The surface covered by this antibody Fv is a largely helical patch of leucines, lysines and a tyrosine, bordered by a strand and a loop. It belongs to an F420-non-reducing hydrogenase iron-sulfur subunit D domain-containing protein from unclassified Theionarchaea.

Target sequence: MSKIVAFVCKWCARTGVELAEYEQFEYPEDFTVIYVNCTGRIDVQLILKTLEKVDGVLICGCHLGDDHYLNGNYKTLKKVLLTKKLLEQMGINPKRLRLEWISSTEAQKFTRITREMKREIDALRNE

Starting Fv: VH: EVQLVQSGAEVKKPGSSVKVSCKASGGTSDEYAISWVRQAPGQGLEWMGVISEDYGILNYAQKFQGRVTITADESTSTAYMELSSLRSEDTAVYYCARLDHLSDALDYWGQGTLVTVSS VL: NFMLTQPHSVSESPGKTVTISCTRSSGSIDDNPVQWYQQRPGSAPTTVIYEGSKRPSGVPDRFSGSIDSSSNSASLTISGLKTEDEADYYCQSYGEKIISVVFGGGTKLTVL

In silico complex, binder last:
Amino acid sequence: MSKIVAFVCKWCARTGVELAEYEQFEYPEDFTVIYVNCTGRIDVQLILKTLEKVDGVLICGCHLGDDHYLNGNYKTLKKVLLTKKLLEQMGINPKRLRLEWISSTEAQKFTRITREMKREIDALRNE
Amino acid sequence: EVQLVQSGAEVKKPGSSVKVSCKASGGTSDEYAISWVRQAPGQGLEWMGVISEDYGILNYAQKFQGRVTITADESTSTAYMELSSLRSEDTAVYYCARLDHLSDALDYWGQGTLVTVSS
Amino acid sequence: NFMLTQPHSVSESPGKTVTISCTRSSGSIDDNPVQWYQQRPGSAPTTVIYEGSKRPSGVPDRFSGSIDSSSNSASLTISGLKTEDEADYYCQSYGEKIISVVFGGGTKLTVL
């Protein structure tokens, strides 16, 4: 069983995740969800240290334009892209890190992206 | 290698619309956005808007708000810019350009599409 | 919103040094990265400086960029001018909306 940590924005992505759980839209047991106030405060070092202990990291933020913290989501995008470049330089597959935008109404999207990521991470472990 | 290939030149009447395509090849779509920039004859560069479907980025310059529509089709790696209610002052070369999220530069440009609006 | 103001034209002799200014009208020049583009007649622009002072691969080191916080401006400096440097030069930065691009008015460089 893969170990995947999902950092989920508390403000809009959390509502979508909680709606999925309430309506019994199942997402894989491989995921541990951690709610954060602002995904823009998730720094590169936290992502890298987390990937030392787990097989994948998923970051779920609010849609651009829905951001409760000005410019936070674009900063998150830049940090994720930079981290992916660092992973490549370290010989680590950058697909172990994924960024998605989840609104409060997108419970089915959360289920879909977690299933997709589980398949990708499982495939990487078999290599 | 990164390439942006635009659709061919167009001649349009005032009041009509134009839709310019920009096909991207090379690179991965999550690393960049597609920006649209125009240049009237003898004039400077004028930003129109930007799109990245991977991250839900869509933003228009205020001057073009209400007349411009920017879309993308990820299955064909093609972005589109449609400008409506054309006027003679919309005669320009229209460029698509790749904006690299990490460098913040418009690092690759299409060849440009001349749109001529004449009565 | 803000404007980026460039001189309309500059000229200088081959072998000399020219500096093109780019002044931000409101807000701080330090708030967002500044790029510089070269455009030769009939061609699309190309990047010569990004993030204030960085050169893309293939751009000669005689092109340099700097930021002056006290004058709220960016500068492009071209040393050892060559006739092929004759072009239009544009500075560019970003506004407050996500990826809202702002161009300067452009500077025509003539190499006499």

All structures and binding effects here come from calculation, not experiment. Numbering is sequential along each chain, and binder residues are marked VH or VL. Each round edits the parent sequence, the best design so far, and is compared with it.

Q: What follows from changing VH Asp30 to Ile and VH Ile57 to Met?

A: Predicted binding is reduced. In the parent sequence, VH Asp30 in CDR-H1 grazes target Leu81, and VH Ile57 in CDR-H2 rests against target Leu64. The variant has no reliable modelled placement, so its contacts cannot explain the loss. Both edits are dropped.

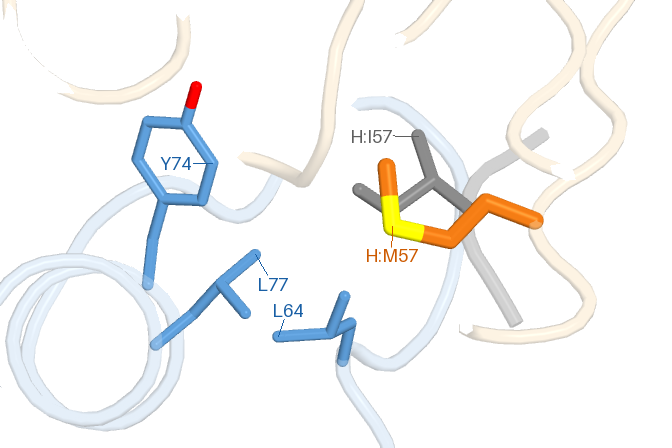
VH Ile57 to Met, with the old side chain gray, the new one orange, and target Leu64, Tyr74 and Leu77 blue. These views use one predicted model apiece and draw its polar contacts as dashes; only those that persist from model to model count as bonds in the text.

Q: How does VH Asp30 to Glu fare with VH His101 to Phe?

A: The predicted effect is positive, and both edits are kept. In CDR-H3, VH Phe101 lies against target Tyr74, Leu77 and Leu81, as histidine does. The histidine's hydrogen bond to target Tyr74 goes, but the pose shifts and VH Asp104 supplies one. VH Glu30 still only brushes target Leu81. A nonpolar ring plausibly suits these leucines, though neither edit is tested alone.

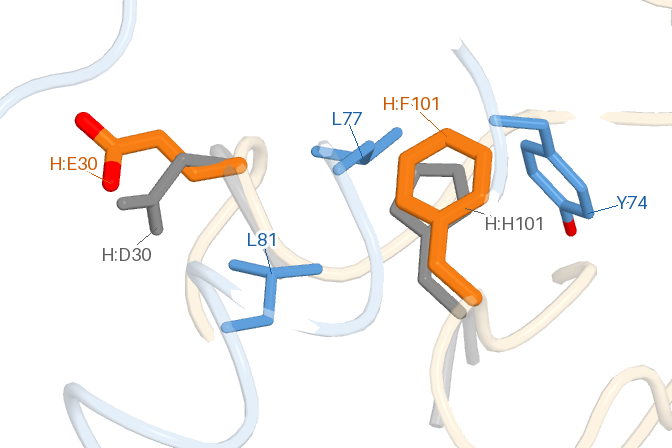
VH His101 to Phe and VH Asp30 to Glu, with target Tyr74, Leu77 and Leu81.

Q: What about VH Glu31 to Asp with VH Asp100 to Phe?

A: Predicted binding is essentially unchanged, and the parent sequence stays. Either acid at VH 31 forms a salt bridge with target Lys85, and neither residue at VH 100 holds a steady contact. VH Leu102 loses its contact with target Lys85, at no evident net cost.

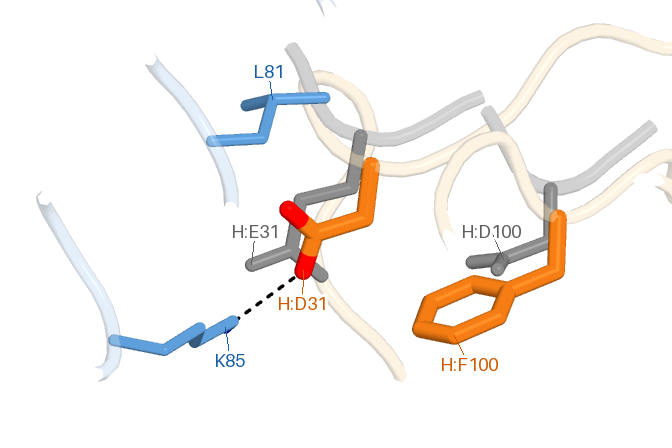
VH Glu31 to Asp and VH Asp100 to Phe, with target Leu81 and Lys85.

Q: What is the effect of VH Tyr55 to Ile plus VL Lys97 to Trp?

A: The pair is predicted to be severely damaging and is discarded. VH Tyr55 in CDR-H2 leans on target Leu77 and Trp101, whereas VL Lys97 in CDR-L3 hardly reaches target Leu70. No dependable pose emerges for the variant. Losing the aromatic ring is a plausible cause, but the added tryptophan may contribute.

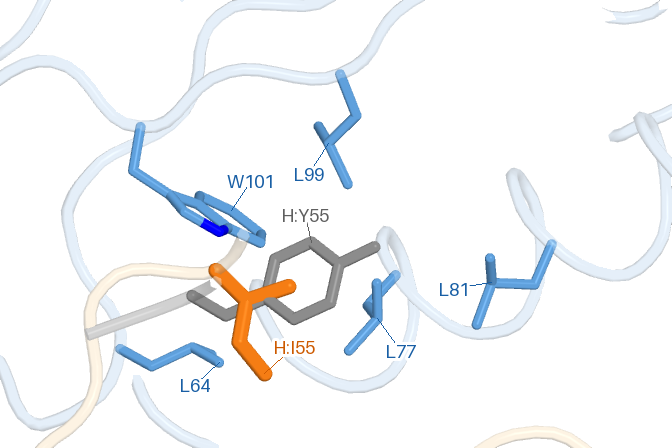
VH Tyr55 to Ile, with target Leu77, Leu99 and Trp101.

Q: What does VH Asp104 to Tyr do on its own?

A: It greatly reduces predicted binding, so aspartate stays. This CDR-H3 acid hydrogen-bonds to target Tyr74 and pairs with target Lys78. The variant cannot be placed with confidence, but losing the charge, adding bulk, or both probably account for the drop.

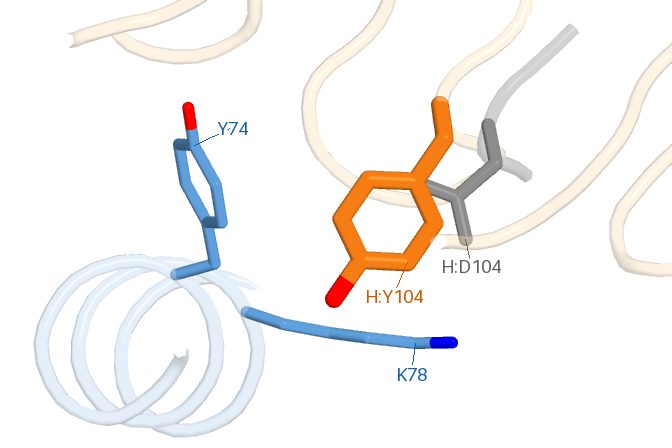
VH Asp104 to Tyr, with target Tyr74 and Lys78.

Q: How do VH Phe101 to Tyr and VH Leu102 to Glu fare together?

A: They are strongly disfavored by the calculation and are dropped. VH Phe101 covers target Tyr74, Leu77 and Leu81, while VH Leu102 nestles among target Lys78, Leu81, Leu82 and Lys85. The variant's pose is uncertain. Burying polar groups against the leucines probably costs more than the nearby lysines could repay.

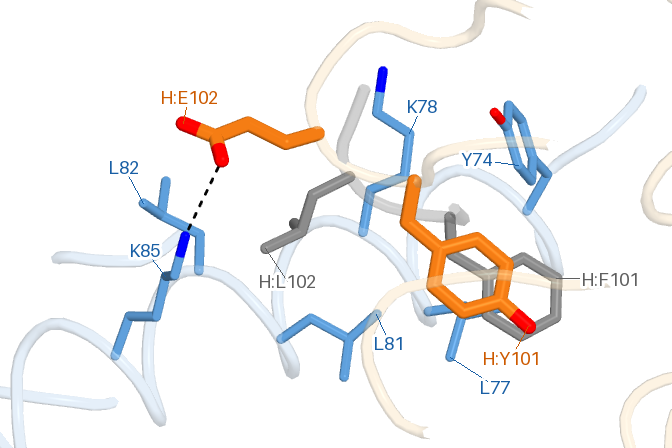
VH Phe101 to Tyr and VH Leu102 to Glu, with target Tyr74, Leu81, Leu82 and Lys85.

Q: What comes of VH Asp104 to Trp with VL Ile98 to Met?

A: The predicted effect is negative, and neither is kept. VH Trp104 lies on target Tyr74 but gives up the hydrogen bond there and the salt bridge to target Lys78. VL 98 switches from target Leu64 to Tyr74, a ring that VH Phe101 and VL Ile99 both leave. New VL contacts with target Gly65 and Asn71 apparently do not compensate.

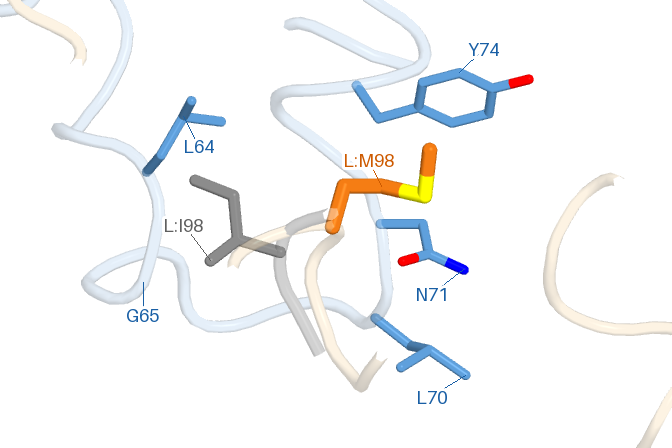
VL Ile98 to Met, with target Leu64, Gly65, Asn71 and Tyr74.

Q: What happens in a round combining VH Tyr55 to Leu and VH Asp104 to Gln?

A: Predicted binding is sharply reduced, leaving the parent sequence in place. Leucine removes the ring that meets target Leu77 and Trp101. Glutamine can hydrogen-bond but has no charge to offer target Lys78. With no trustworthy pose, either loss or both could be responsible.

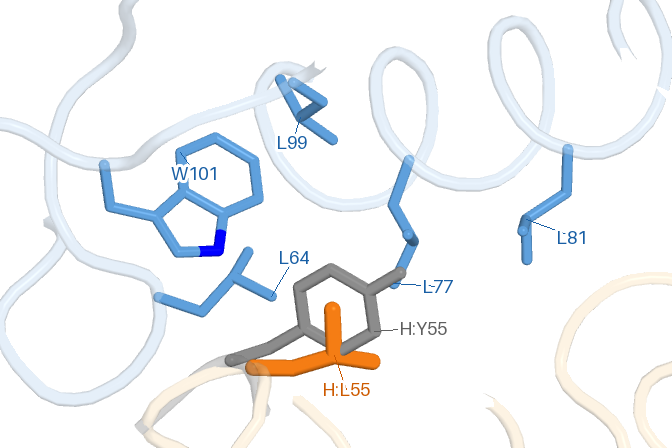
VH Tyr55 to Leu, overlaid on the parent sequence's pose, with target Leu77 and Trp101.

Q: What about VH Gly56 to Glu with VL Ile99 to Met?

A: The pair is predicted to be advantageous and enters the parent sequence. Where glycine has no steady contact, VH Glu56 forms a salt bridge with target Lys109, despite the like charge of target Glu106 nearby. VL Met99 stays against target Tyr74 and adds a backbone hydrogen bond to target His68. The pose shifts and VH Glu30 settles onto target Leu81, so the gain may have several sources.

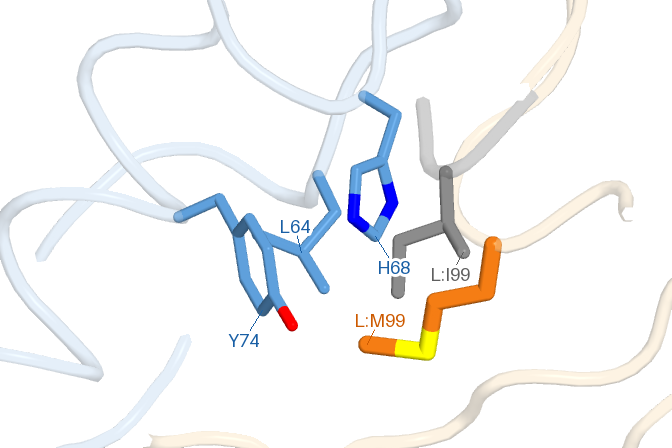
VL Ile99 to Met, with target Leu64, His68 and Tyr74.

Q: How does VH Tyr55 to Val fare with VL Asp31 to Ile?

A: The calculation disfavors the pair, which is set aside. VH Val55 touches target Leu64 and Leu77 but misses target Trp101, and VL 31 in CDR-L1 loses a faint contact with target Tyr69. VH Glu30 and VH Glu31 also release target Leu81 and Lys85. Every aliphatic replacement at VH 55 accompanies a loss, suggesting that a ring matters, although each has a partner edit.

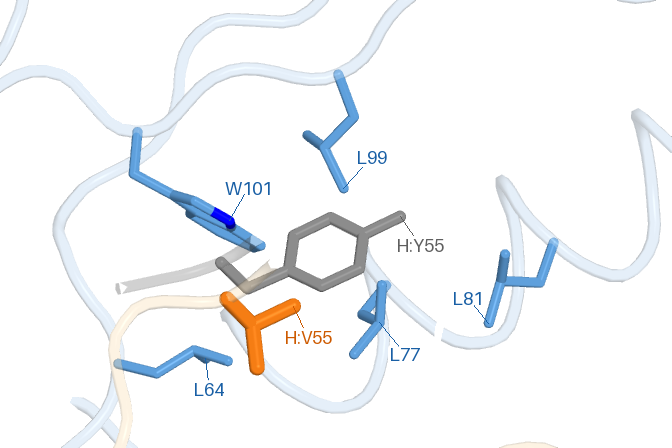
VH Tyr55 to Val, with target Leu64, Leu77 and Trp101.

Q: What results from VH Glu56 to Arg plus VL Glu96 to Asp?

A: Predicted binding is reduced, so both glutamates stay. VH Arg56 forfeits the salt bridge to target Lys109 and merely skims target Gly65. In CDR-L3, VL 96 trades a hydrogen bond between its backbone and that of target Asp67 for a glancing contact with target Tyr69. Either loss could matter.

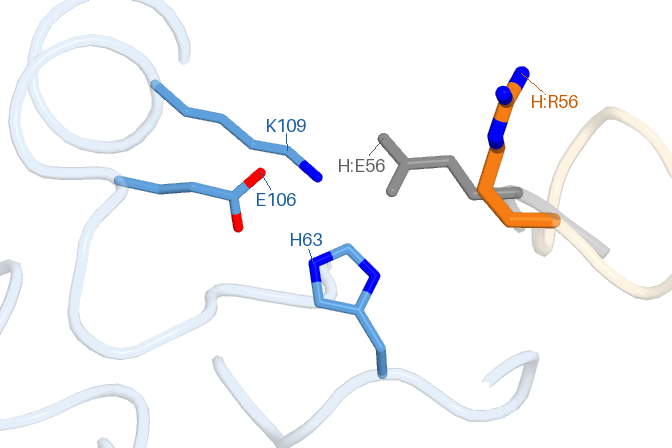
VH Glu56 to Arg, with target His63, Glu106 and Lys109.

Q: And VL Tyr94 to Ser with VL Met99 to Leu?

A: These edits are predicted to be damaging and are not retained. The small VL Ser94 loses the tyrosine's packing against target His68. VL Leu99 still meets target Tyr74 but lacks the backbone hydrogen bond to target His68. Loosening CDR-L3 from that histidine may explain the result.

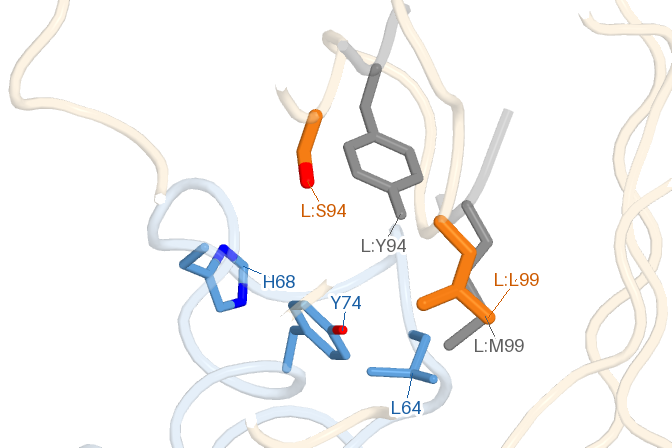
VL Met99 to Leu and VL Tyr94 to Ser, with target Leu64, His68 and Tyr74.

Q: What do VH Asp100 to Tyr and VL Tyr94 to Ile do together?

A: Predicted binding is improved, and both are carried forward. VL 94 moves from target His68 to Tyr74, while VH Tyr100 just reaches target Lys85. In the shifted pose, VL Ile98 exchanges target Tyr74 for Gly65, and VH Tyr55 loses its packing against target Trp101. Isoleucine may offer useful nonpolar surface that serine lacks, but these mixed changes do not clearly explain the gain.

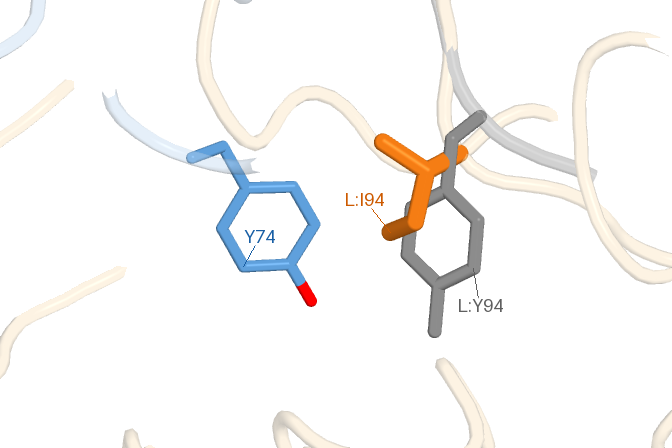
VL Tyr94 to Ile beside target Tyr74, with the earlier binder overlaid on the new pose.

Q: What is the effect of VH Leu99 to Ile with VH Phe101 to Tyr?

A: The predicted effect is negative, and the parent sequence stands. VH 99 loses its light touch on target Tyr74. VH Tyr101 keeps target Leu77 and Leu81 but loses both packing and a backbone hydrogen bond with target Tyr74, which VL Ile94 also leaves. The extra hydroxyl may fit poorly here, consistent with the earlier round containing it, though neither isolates it.

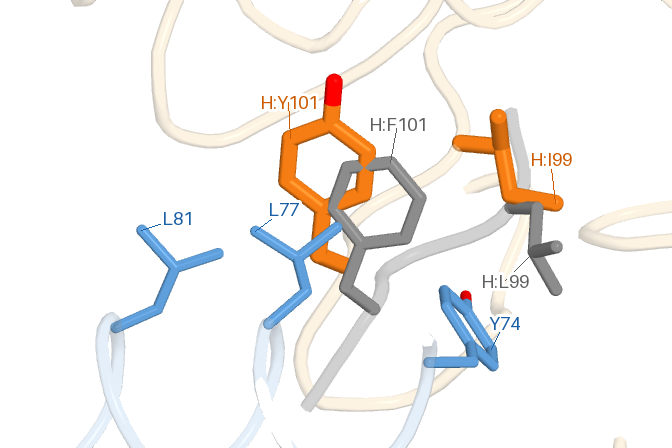
VH Phe101 to Tyr and VH Leu99 to Ile, with target Tyr74, Leu77 and Leu81.

Q: What follows from VH Glu56 to Lys and VH Leu99 to Gln?

A: Predicted binding is greatly reduced, and both are discarded. VH Lys56 cannot pair with target Lys109 and only grazes target His63. VH Gln99 has no steady contact, and VH Phe101 comes away from target Tyr74. Charge reversal probably hurts, as with arginine, and glutamine may also unsettle CDR-H3.

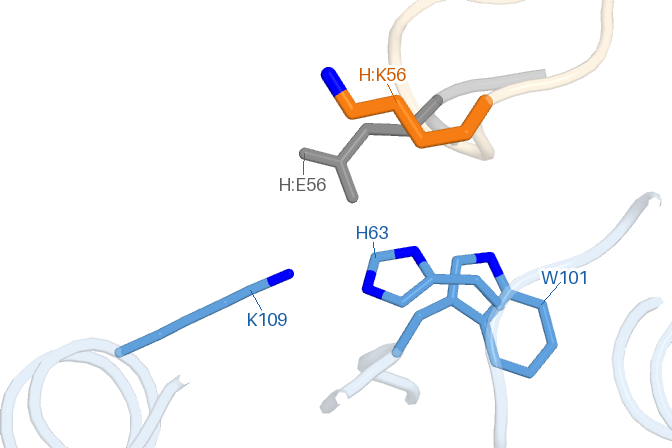
VH Glu56 to Lys, with target His63, Trp101 and Lys109.

Q: What does VH Tyr55 to Trp do on its own?

A: It is favored by the calculation and is kept. Tryptophan preserves the contacts with target Leu77 and Leu99 and the backbone hydrogen bond to target Trp101, and now packs against that residue too. VH Glu56 gains a hydrogen bond to target His63, while VH Phe101 loses its backbone bond to target Tyr74. The broader ring probably fills the space between helix and strand more fully.

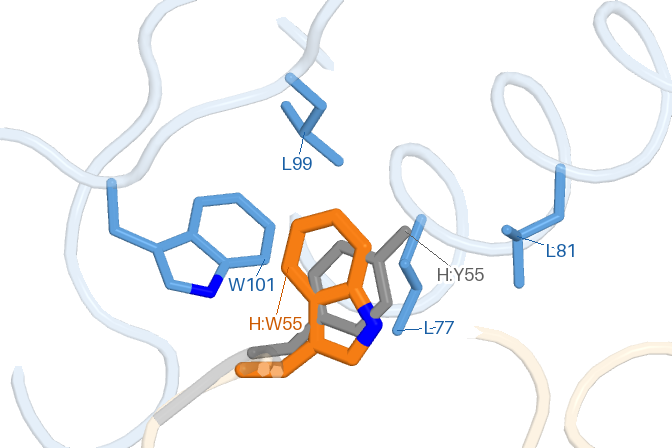
VH Tyr55 to Trp, with target Leu77, Leu81, Leu99 and Trp101.

This variant ranks best overall, with a confidently modelled interface and predicted binding greatly improved over the start.

Final Fv: VH: EVQLVQSGAEVKKPGSSVKVSCKASGGTSEEYAISWVRQAPGQGLEWMGVISEDWEILNYAQKFQGRVTITADESTSTAYMELSSLRSEDTAVYYCARLYFLSDALDYWGQGTLVTVSS VL: NFMLTQPHSVSESPGKTVTISCTRSSGSIDDNPVQWYQQRPGSAPTTVIYEGSKRPSGVPDRFSGSIDSSSNSASLTISGLKTEDEADYYCQSIGEKIMSVVFGGGTKLTVL

It carries VH Glu30, Trp55, Glu56, Tyr100 and Phe101, along with VL Ile94 and Met99.

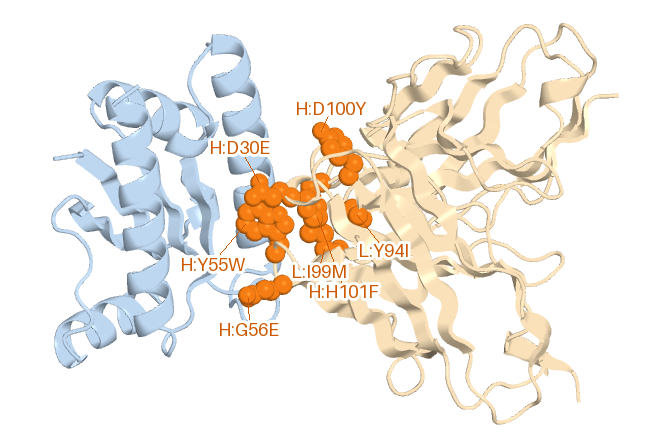
The whole final complex, with the target pale blue, the binder pale orange, and side chains that differ from the start as orange spheres.

Against this target, the predictions favor a nonpolar core edged with acids. The core has a large aromatic at VH 55 against target Leu77, Leu99 and Trp101, phenylalanine at VH 101 over target Tyr74, Leu77 and Leu81, and leucine at VH 102 beside target Leu81 and Leu82. VH Ile57 and VL Ile98 cover target Leu64, and VL Met99 meets target Tyr74. Acids at VH 31, 56 and 104 pair with target Lys85, Lys109 and Lys78, respectively. Judging mostly from paired edits, the predictions disfavor aliphatic residues at VH 55, positive charge at VH 56, more polar side chains at VH 101 and 102, and loss of the acid at VH 104.